# Mutating an antibody Fv against an intein N-terminal splicing region

The target is the intein N-terminal splicing region from Flavobacterium, or possibly one domain of it.

Target sequence: MKTKITFLLLMIVSVTLYSFKQQTSPVLTLTNIKTNKSIKVCEKYNPDKIEALLGKAITLDKEILEKGEAPVFTFNYDGLVMEMQNDQMKLLTITNKKWKLNKFTIGVNVEDIAAVHEKHDAKFVRDRRFKVKNSKAVIFAQTDSEQKVTKLGVVF

Starting Fv, numbered sequentially along each chain rather than by an antibody scheme: VH: EVQLVESGGSVVQPGRALRLSCAASGITLSDGYSYWVRQAPGKGLEWLGYISGKEGIIYYADSVKGRFTISRDNSKNTLYLQMNSLRIEDTAVYYCAKVIYDDDGEYTGKEVWGQGTTVTVSS VL: QSVLTQPRSVSGSPGQSVTISCTGTSSRIGLWNYASWYQQHPGKAPKFMIYDDDLRASGVPDRFSGSKSGNTASLIISGLQAEDEADYYCSSDTPRGKMVFGGGTQLTVL

This is the structural model for those sequences.
């Protein structure tokens, strides 16, 4: 009787902790589909670590857009552009099927994203916007006339 | 039907503050994006910033960030632009604009603009 | 200087067609997103004309059309009429979600 009660309490606590952790943590993972290399885009990174995590970029540009501001690093890949400032992602854009954001990539029906993420205000007919739970990040998905995603990204 | 009316424009000295209002009728301002634009005499349009729908997320143009504050009072259906530390180059007609959504919250391809209110900053 | 470049002026005769261009400074800045077009007559507020590169706003005559190719958006006005004489502005969003206007183009109908 004590052993069954103890096991049930451990299971209840474990389920509660697991559910709570999933509800409070934003998880946006950018993955190279061919290599399976990935990065959690809501986290901070030293820009020097990005190529070790995702692979070598085609180009890496460093710009100071405003005098006295930290530099903006732009990583250009085939079908992906990422911008970082102050060790944080500021913008990323996927334009081909070599990359996915979580399970979503170019060519999916935008309603698959809407099924998981709450709607955010949008300014354009062909640009759907979605909230990221527990984050200021906004997912954007541009679509064709058949509601298939043609550009997918995140603005932070 | 849908109307935006800006007010609060006046002649003020440099360094002073001024608050502009944009009263909306026929539309609910918290239903999506609203924004401020100014136009100096003989010059082009300059976007100043916007506020999103119910979340109230605000973006500013770099030219006014830190001096201007956008806010919205949903109970009065009114958008505000608080302008601090005014400079001569802030002299302009100030417009508010509203992106129009349908009953389902979808973008309709329509924007409504107010008539503008004039701010003159001079000694 | 605006990150969206427009010609300072263009002209055409009644019944003809004109094209007003709007070019971003790079694929990352300027026309990174969809283009919009505004018409402004002297002393009046801007009027929303074209959005999403090529869609007409409510109430805009079909002689106004838009297109985009590469990093250049175009406003095409066919069958020019005297009332089309105005200033025209393109706009777009930057990658960081801020809105920008082009410098404007004065259209004269001769």
């Amino acid at each position: 009787m004590k052993t069954k009660i103890t096991f049930l309490l451990l299971m209840i606590v474990s389920v509660t902790l697991y559910s709570f952790k999933q509800q409070t943590s934003p998880v946006l993972t950018l993955t190279n589909i061919k290599t399976n290399k990935s990065i959690k885009v809501c986290e901070k990174y030293n820009p020097d670590k990005i190529e070790a995590l995702l692979g070598k970029a085609i180009t890496l540009d460093k710009e100071i857009l405003e005098k006295g501001e930290a530099p903006v690093f732009t990583f250009n890949y085939d079908g992906l552009v990422m911008e970082m400032q102050n060790d944080q992602m500021k913008l990323l854009t996927i334009t081909n099927k070599k990359w996915k954001l979580n399970k979503f990539t170019i060519g999916v029906n935008v309603e698959d994203i809407a099924a998981v993420h709450e709607k955010h205000d949008a300014k354009f007919v062909r640009d759907r916007r979605f909230k990221v739970k527990n984050s200021k990040a906004v997912i954007f998905a541009q679509t064709d006339s058949e509601q298939k995603v043609t550009k997918l990204g995140v603005v932070f | 039907e849908v109307q935006l009316v800006e007010s609060g424009g006046s002649v003020v000295q440099p360094g002073r503050a001024l608050r502009l209002s944009c009263a909306a009728s026929g539309i609910t301002l918290s239903d999506g994006y609203s924004y401020w634009v100014r136009q100096a005499p003989g010059k082009g349009l300059e976007w100043l910033g916007y506020i999103s729908g119910k979340e109230g997320i605000i973006y500013y143009a770099d030219s006014v960030k830190g001096r201007f504050t956008i806010s919205r009072d949903n109970s009065k259906n009114t958008l505000y632009l608080q302008m601090n530390s005014l400079r001569i180059e802030d002299t302009a007609v100030y417009y508010c604009a509203k992106v129009i959504y349908d009953d389902d919250g979808e973008y309709t391809g329509k924007e409504v603009w107010g008539q503008g209110t004039t701010v003159t900053v001079s000694s | 200087q605006s990150v969206l470049t427009q010609p300072r002026s263009v002209s055409g005769s009644p019944g003809q067609s004109v094209t007003i261009s709007c070019t971003g400074t790079s694929s990352r800045i300027g026309l990174w997103n969809y283009a919009s077009w505004y018409q402004q007559h002297p002393g009046k507020a801007p009027k929303f004309m074209i959005y999403d590169d090529d869609l007409r706003a409510s109430g805009v005559p079909d002689r106004f059309s838009g297109s985009k190719s590469g990093n250049t958006a175009s406003l095409i006005i066919s069958g020019l009429q005297a009332e089309d004489e105005a200033d025209y502005y393109c706009s777009s969003d930057t990658p960081r979600g801020k809105m920008v206007f082009g410098g404007g183009t004065q259209l004269t109908v001769l």

All structures and outcomes here are computed predictions, with no experimental measurement behind them.

## VL aspartate 52 to asparagine

What happens when this CDR-L2 carboxylate becomes a neutral amide?

Result: The variant is a poorer predicted binder than the starting design, which remains the template. VL Asp52 packs against the target's Phe124, hydrogen bonds to the backbone of Val125 and Arg126, and forms a salt bridge with Arg126. The variant cannot be placed reliably on the target. Since asparagine is nearly the same size, the charge or hydrogen-bonding pattern probably matters.

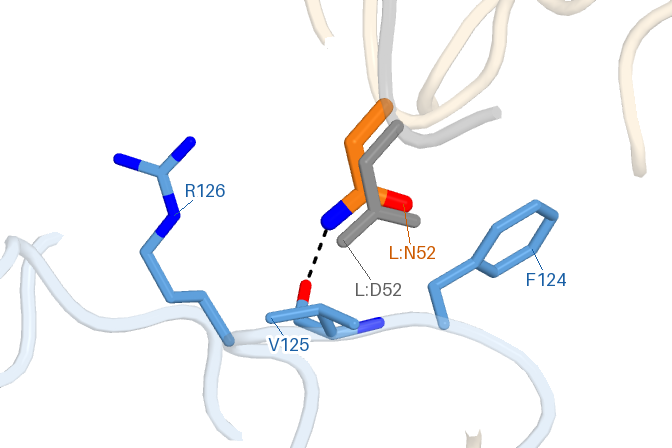
VL aspartate 52 to asparagine near Phe124, Val125 and Arg126, with the old side chain gray, the new one orange and the target's residues blue. Throughout, dashed lines are the polar contacts of just the one model drawn; only those that persist from model to model count as bonds in the text.

## VL arginine 28 to threonine

How does a short, uncharged side chain fare at this CDR-L1 position?

Result: This variant is expected to be a weaker binder, so the template stays. VL Arg28 forms salt bridges with the target's Glu63 and Glu83. With threonine, no dependable binding orientation emerges, plausibly because it has neither the reach nor the charge for that acidic patch.

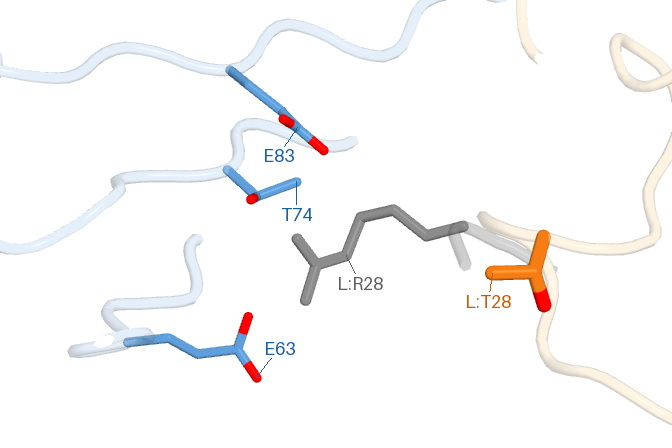
VL arginine 28 to threonine near the target's Glu63, Thr74 and Glu83, with the variant superimposed on the earlier pose.

## VH glycine 32 to proline, tyrosine 33 to arginine, serine 52 to glutamine and tyrosine 107 to isoleucine

What comes of changing all three VH loops at once?

Result: The combination is a poorer predicted binder and is dropped. In the template, VH Gly32 and Ser52 only graze the target's Asp121, while VH Tyr33 rests against Asp121 and Lys123, and VH Tyr107 covers Lys123 through Val125. The variant's placement is uncertain. Losing broad aromatic surfaces could be responsible, but no mutation can be singled out.

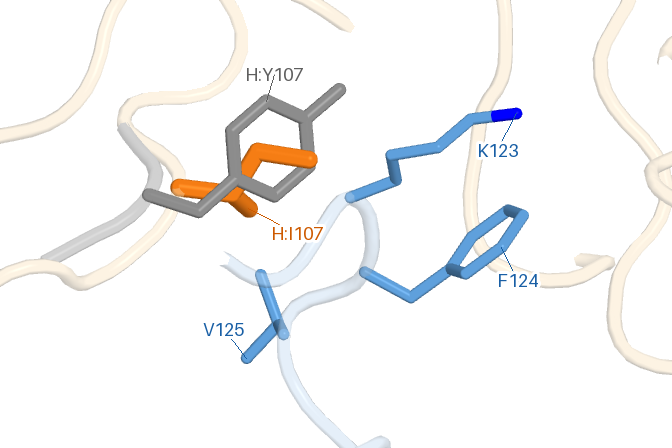
VH tyrosine 107 to isoleucine near the target's Lys123, Phe124 and Val125, with the variant superimposed on the earlier pose.

## VH tyrosine 33 to threonine, isoleucine 57 to leucine and aspartate 104 to histidine, with VL asparagine 33 to valine

Where does this set, spread over the VH loops and CDR-L1, leave the design?

Result: It is expected to be a weaker binder, and the template is unchanged. VH Ile57 and Asp104 have only glancing contact with the target's His120 and Lys119, respectively. The likelier costs are removing the VH Tyr33 ring and the VL Asn33 amide, which hydrogen bonds to the target's Gln142 as a valine side chain cannot. This is conjecture, because the modelled complex is too uncertain to read.

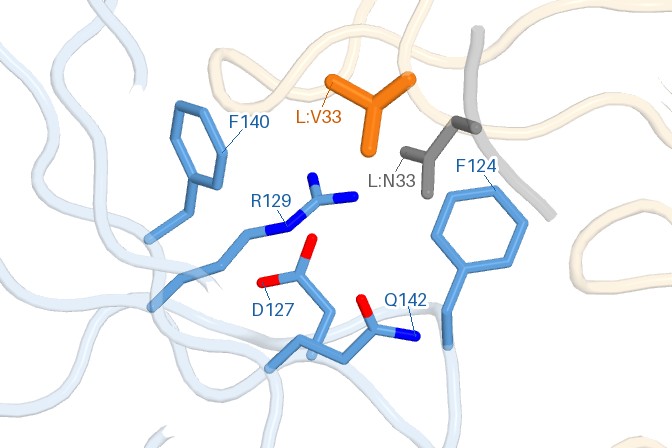
VL asparagine 33 to valine near the target's Phe124, Asp127, Arg129, Phe140 and Gln142.

## VH aspartate 31 to threonine and VL glycine 97 to leucine

What follows from removing a charge in CDR-H1 and adding a side chain in CDR-L3?

Result: The variant is a better predicted binder and becomes the template. Neither original residue contacts the target consistently. VL Leu97 now packs against the target's Val138 and Val155, while VH Thr31 brushes Asp121. Elsewhere, VH Gly32 gains a backbone hydrogen bond to Asp121, and VL Asp93 a salt bridge with Arg129. Added nonpolar contact and less negative charge near Asp121 could both help.

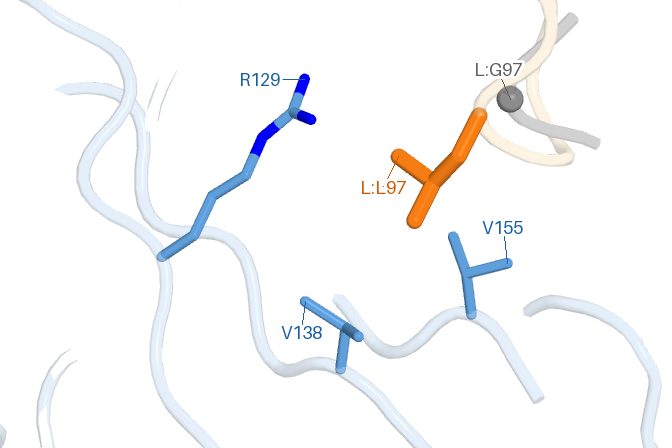
VL glycine 97 to leucine near the target's Arg129, Val138 and Val155.

## VL asparagine 33 to aspartate and leucine 97 to glycine

What if CDR-L1 gains a negative charge while CDR-L3 returns to glycine?

Result: This pair is expected to be a far weaker binder and is discarded. VL Asp33 keeps the hydrogen bond to the target's Gln142 and gains a salt bridge with Lys151. However, where asparagine packs against Phe124 and hydrogen bonds to Asp127, aspartate sets its charge beside that same acidic Asp127. VL Gly97 also gives up the packing against both target valines. Repulsion and lost packing may each contribute.

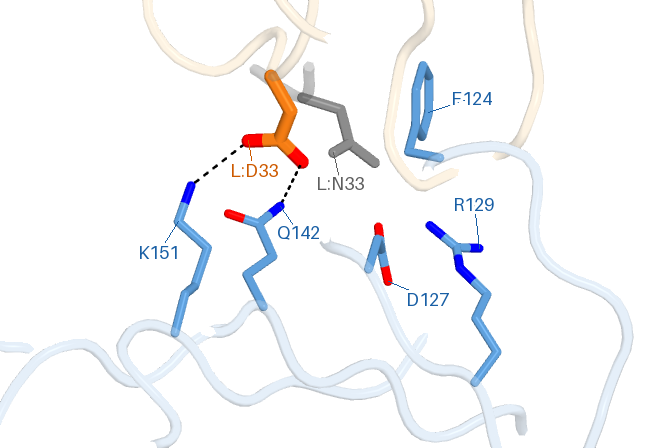
VL asparagine 33 to aspartate near the target's Phe124, Asp127, Arg129, Gln142 and Lys151.

## VL tyrosine 34 to phenylalanine and aspartate 52 to serine

How does the design respond to trimming a hydroxyl from CDR-L1 and a carboxylate from CDR-L2?

Result: The variant is a poorer predicted binder, and neither mutation is kept. VL Phe34 preserves the tyrosine's packing against the target's Phe124, Arg126, Asp127 and Gln142. VL Ser52 retains only the hydrogen bond to the backbone of Val125, losing the aspartate's packing and its hold on Arg126. Together with the earlier asparagine variant, this points to position 52 as the likelier cause.

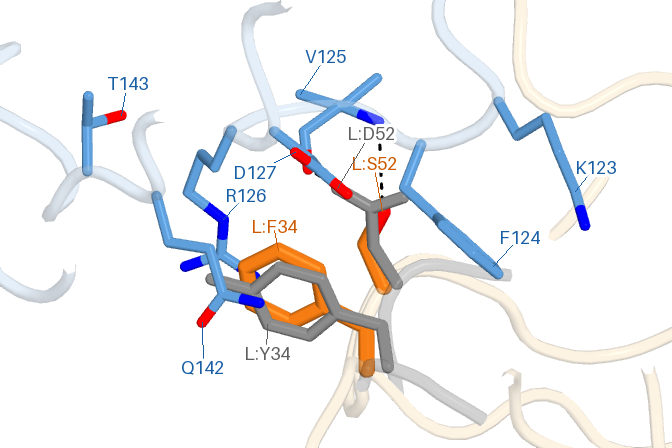
VL tyrosine 34 to phenylalanine and aspartate 52 to serine near the target's Lys123 through Asp127, Gln142 and Thr143.

## VL arginine 96 to tyrosine

What does an aromatic ring do in place of this CDR-L3 positive charge?

Result: The variant is expected to be a stronger binder and takes over as the template. VL Arg96 has a salt bridge with the target's Glu83, a hydrogen bond to Gln85 and packing against Lys90. Tyrosine trades these for packing against Val155 and Phe156, plus hydrogen bonds to the backbone of Lys90 and Phe156. The neighboring VL Pro95 and Leu97 now engage Arg129, although VL Asp93 loses its salt bridge there. A ring with a polar tip seems well suited to this mix of nonpolar side chains and accessible backbone.

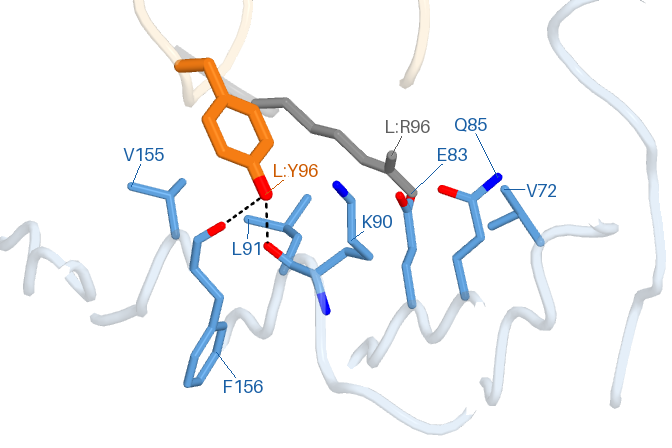
VL arginine 96 to tyrosine near the target's Val72, Glu83, Gln85, Lys90, Leu91, Val155 and Phe156.

## VH threonine 108 to glutamate and VL arginine 28 to aspartate

What is the effect of putting acidic residues into CDR-H3 and CDR-L1?

Result: This is a much poorer predicted binder, so the template stands. VH position 108 has no stable target contact with either residue. VL Asp28 loses the arginine's salt bridge with the target's Glu83 and its packing against Leu65. The Fv shifts, and CDR-H3 lets go of Lys119. Reversing a charge that faces an acidic patch is the likelier explanation, consistent with the threonine variant at VL 28.

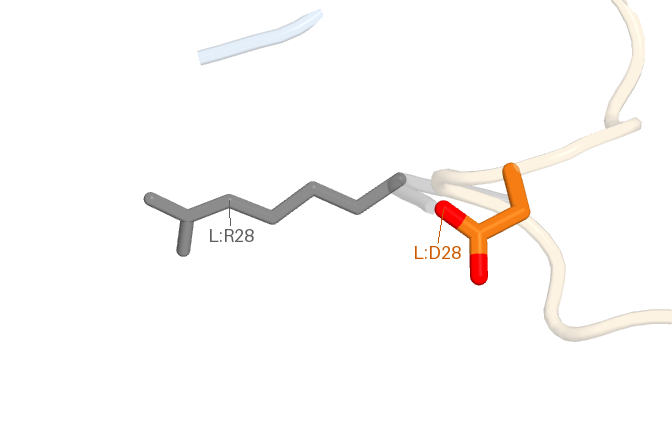
VL arginine 28 to aspartate, with the earlier binder superimposed on the new pose and no target residue near enough to draw.

## VL aspartate 54 to serine and leucine 55 to tryptophan

How does CDR-L2 fare with a small polar residue beside a large ring?

Result: The pair is expected to be a weaker binder and is set aside. VL Asp54 forms a salt bridge with the target's Arg126, and VL Leu55 packs against the same residue. Neither replacement maintains a target contact. Despite new VH hydrogen bonds, VL Tyr96 also loses touch with Lys90 and Val155. A looser grip on Arg126 may underlie the decline.

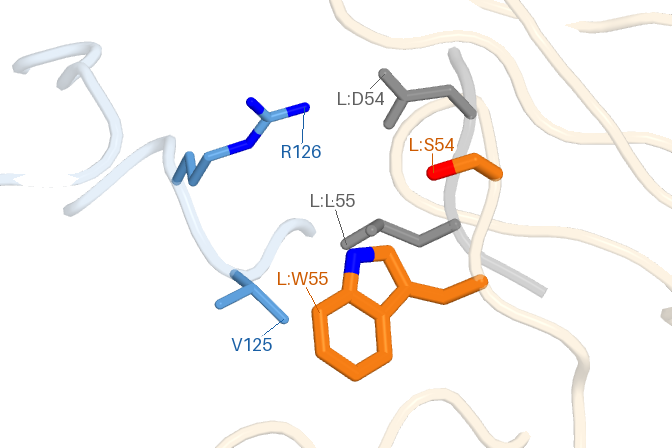
VL aspartate 54 to serine and leucine 55 to tryptophan near the target's Val125 and Arg126.

## VL aspartate 54 to tryptophan

What happens when position 54 alone changes, this time to a bulky aromatic?

Result: The variant is a poorer predicted binder and does not replace the template. Tryptophan only skims the target's Arg126, the salt bridge is gone, and VL Leu55 loses its packing there too. Neither a small nor a large neutral residue has served at position 54, which suggests that its negative charge is what counts.

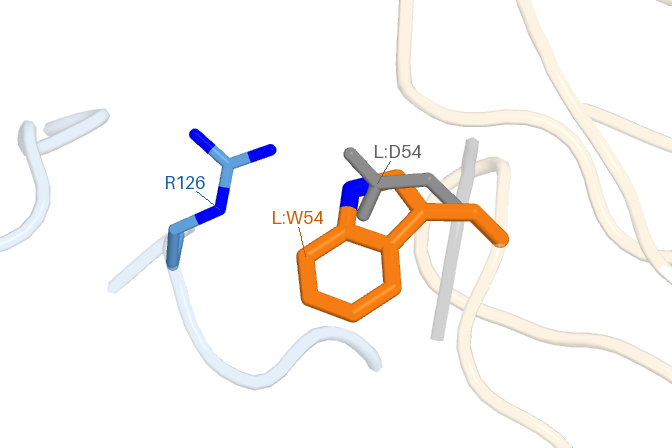
VL aspartate 54 to tryptophan near the target's Arg126.

## VL leucine 55 to isoleucine

Does moving a branch within this CDR-L2 side chain make a difference?

Result: This variant is expected to be a weaker binder, and leucine stays. Isoleucine loses the packing against the target's Arg126. VL Asp52 gains a salt bridge with that arginine, but farther away VL Tyr96 parts from Lys90 and Val155. Because the two isomers are equally large, shape probably governs the fit here.

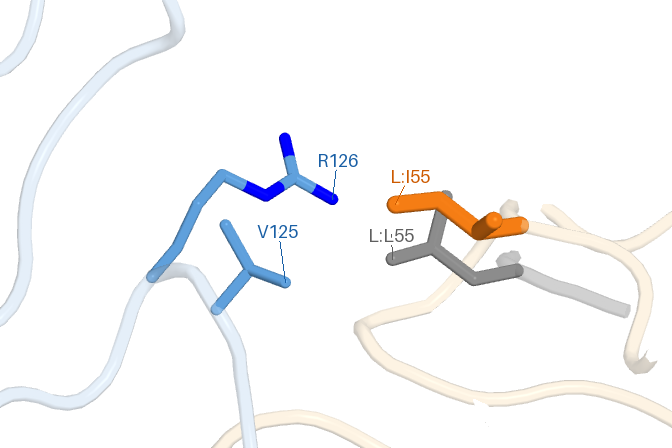
VL leucine 55 to isoleucine near the target's Val125 and Arg126.

## VH aspartate 104 to asparagine

What does swapping acid for amide do in CDR-H3?

Result: The variant is about as good a predicted binder as the template, which is retained. Both residues hydrogen bond to the target's Lys119 through their own backbone, so the side chain's charge appears to matter little.

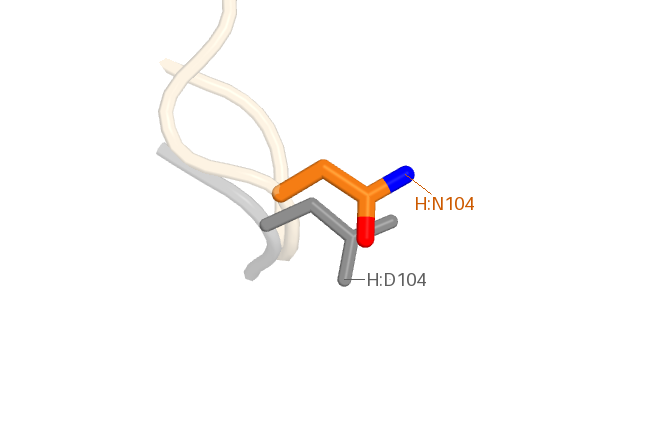
VH aspartate 104 to asparagine, with no target residue near enough to draw.

## VH tyrosine 33 to methionine, glutamate 55 to aspartate and tyrosine 101 to asparagine, with VL leucine 55 to phenylalanine

What comes of smaller side chains in each VH loop and a ring in CDR-L2?

Result: The variant is a better predicted binder, and the whole set enters the template. VH Met33 packs against the target's Lys123, whereas the tyrosine lies against Asp121 and Ala122. VH Asp55 exchanges a faint contact with Lys131 for a hydrogen bond to His120, and VH Asn101 preserves the hydrogen bond to the backbone of Ala122. VL Phe55 packs against Val125 as well as Arg126, perhaps fitting where isoleucine and tryptophan do not. VH Glu106 also gains a salt bridge with Arg128. The credit cannot be divided among the mutations.

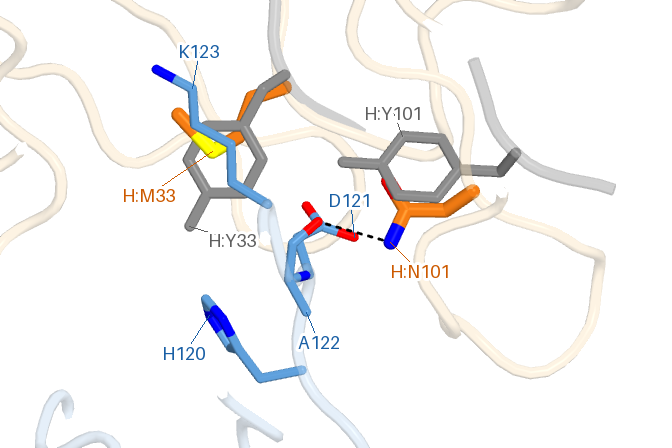
VH tyrosine 33 to methionine and tyrosine 101 to asparagine near the target's His120, Asp121, Ala122 and Lys123.

## VH asparagine 101 to tyrosine and VL asparagine 33 to aspartate

What if CDR-H3 regains its tyrosine while CDR-L1 takes a negative charge?

Result: This pair is expected to be a weaker binder and is not adopted. Either residue at VH 101 hydrogen bonds to the backbone of the target's Ala122. VL Asp33 again keeps the bond to Gln142 and pairs with Lys151, but loses the packing against Phe124. Hydrogen bonds from VH Gly32 to Asp121 and VH Asp55 to His120 disappear as others form. Aspartate at VL 33 has now accompanied two declines, which makes it suspect, though it is never tested alone.

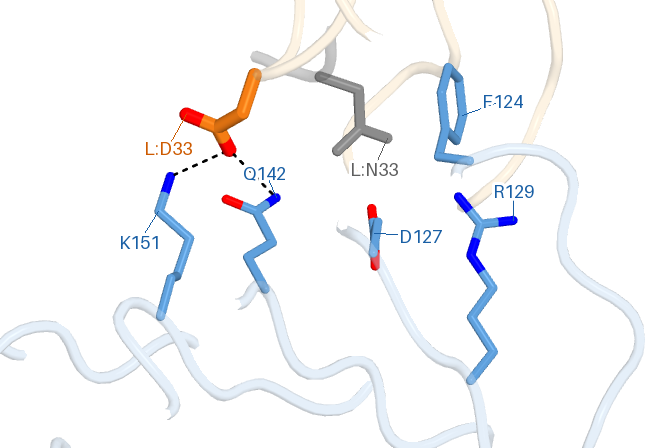
VL asparagine 33 to aspartate near the target's Phe124, Asp127, Arg129, Gln142 and Lys151.

## The final design and the target's preferences

The best design overall is the template containing VH Thr31, Met33, Asp55 and Asn101 with VL Phe55, Tyr96 and Leu97. It is a far better predicted binder than the starting Fv, and its interface is modelled with confidence.

Final sequence: VH: EVQLVESGGSVVQPGRALRLSCAASGITLSTGMSYWVRQAPGKGLEWLGYISGKDGIIYYADSVKGRFTISRDNSKNTLYLQMNSLRIEDTAVYYCAKVINDDDGEYTGKEVWGQGTTVTVSS VL: QSVLTQPRSVSGSPGQSVTISCTGTSSRIGLWNYASWYQQHPGKAPKFMIYDDDFRASGVPDRFSGSKSGNTASLIISGLQAEDEADYYCSSDTPYLKMVFGGGTQLTVL

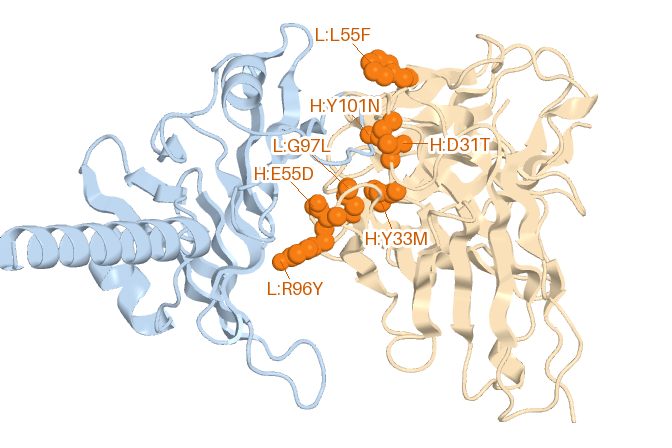
The final complex, with the target pale blue, the binder pale orange and the side chains that differ from the start as orange spheres.

The predictions favor a binder that grips the target's loop from Lys119 to Arg126. At Arg126, that means acidic side chains at VL 52 and 54, with leucine or phenylalanine packing from VL 55. The rings of VL Tyr34 and VH Tyr107 lie along this loop, while VH Met33 and VL Leu97 offer nonpolar contact to Lys123. Charges complement it too: VL Asp93 pairs with Lys123, and VH Glu106 with Lys119 and nearby Arg128.

Beyond the loop, the predictions favor arginine at VL 28 for the target's Glu63 and Glu83, a neutral amide at VL 33 for Gln142, and tyrosine at VL 96 for Val155 and Phe156. They argue against neutralizing VL 52 or 54, removing or reversing the charge at VL 28, and using isoleucine at VL 55. Less firmly, since these come only alongside other mutations, they also disfavor tryptophan at VL 55 and an acid at VL 33, close to the target's Asp127.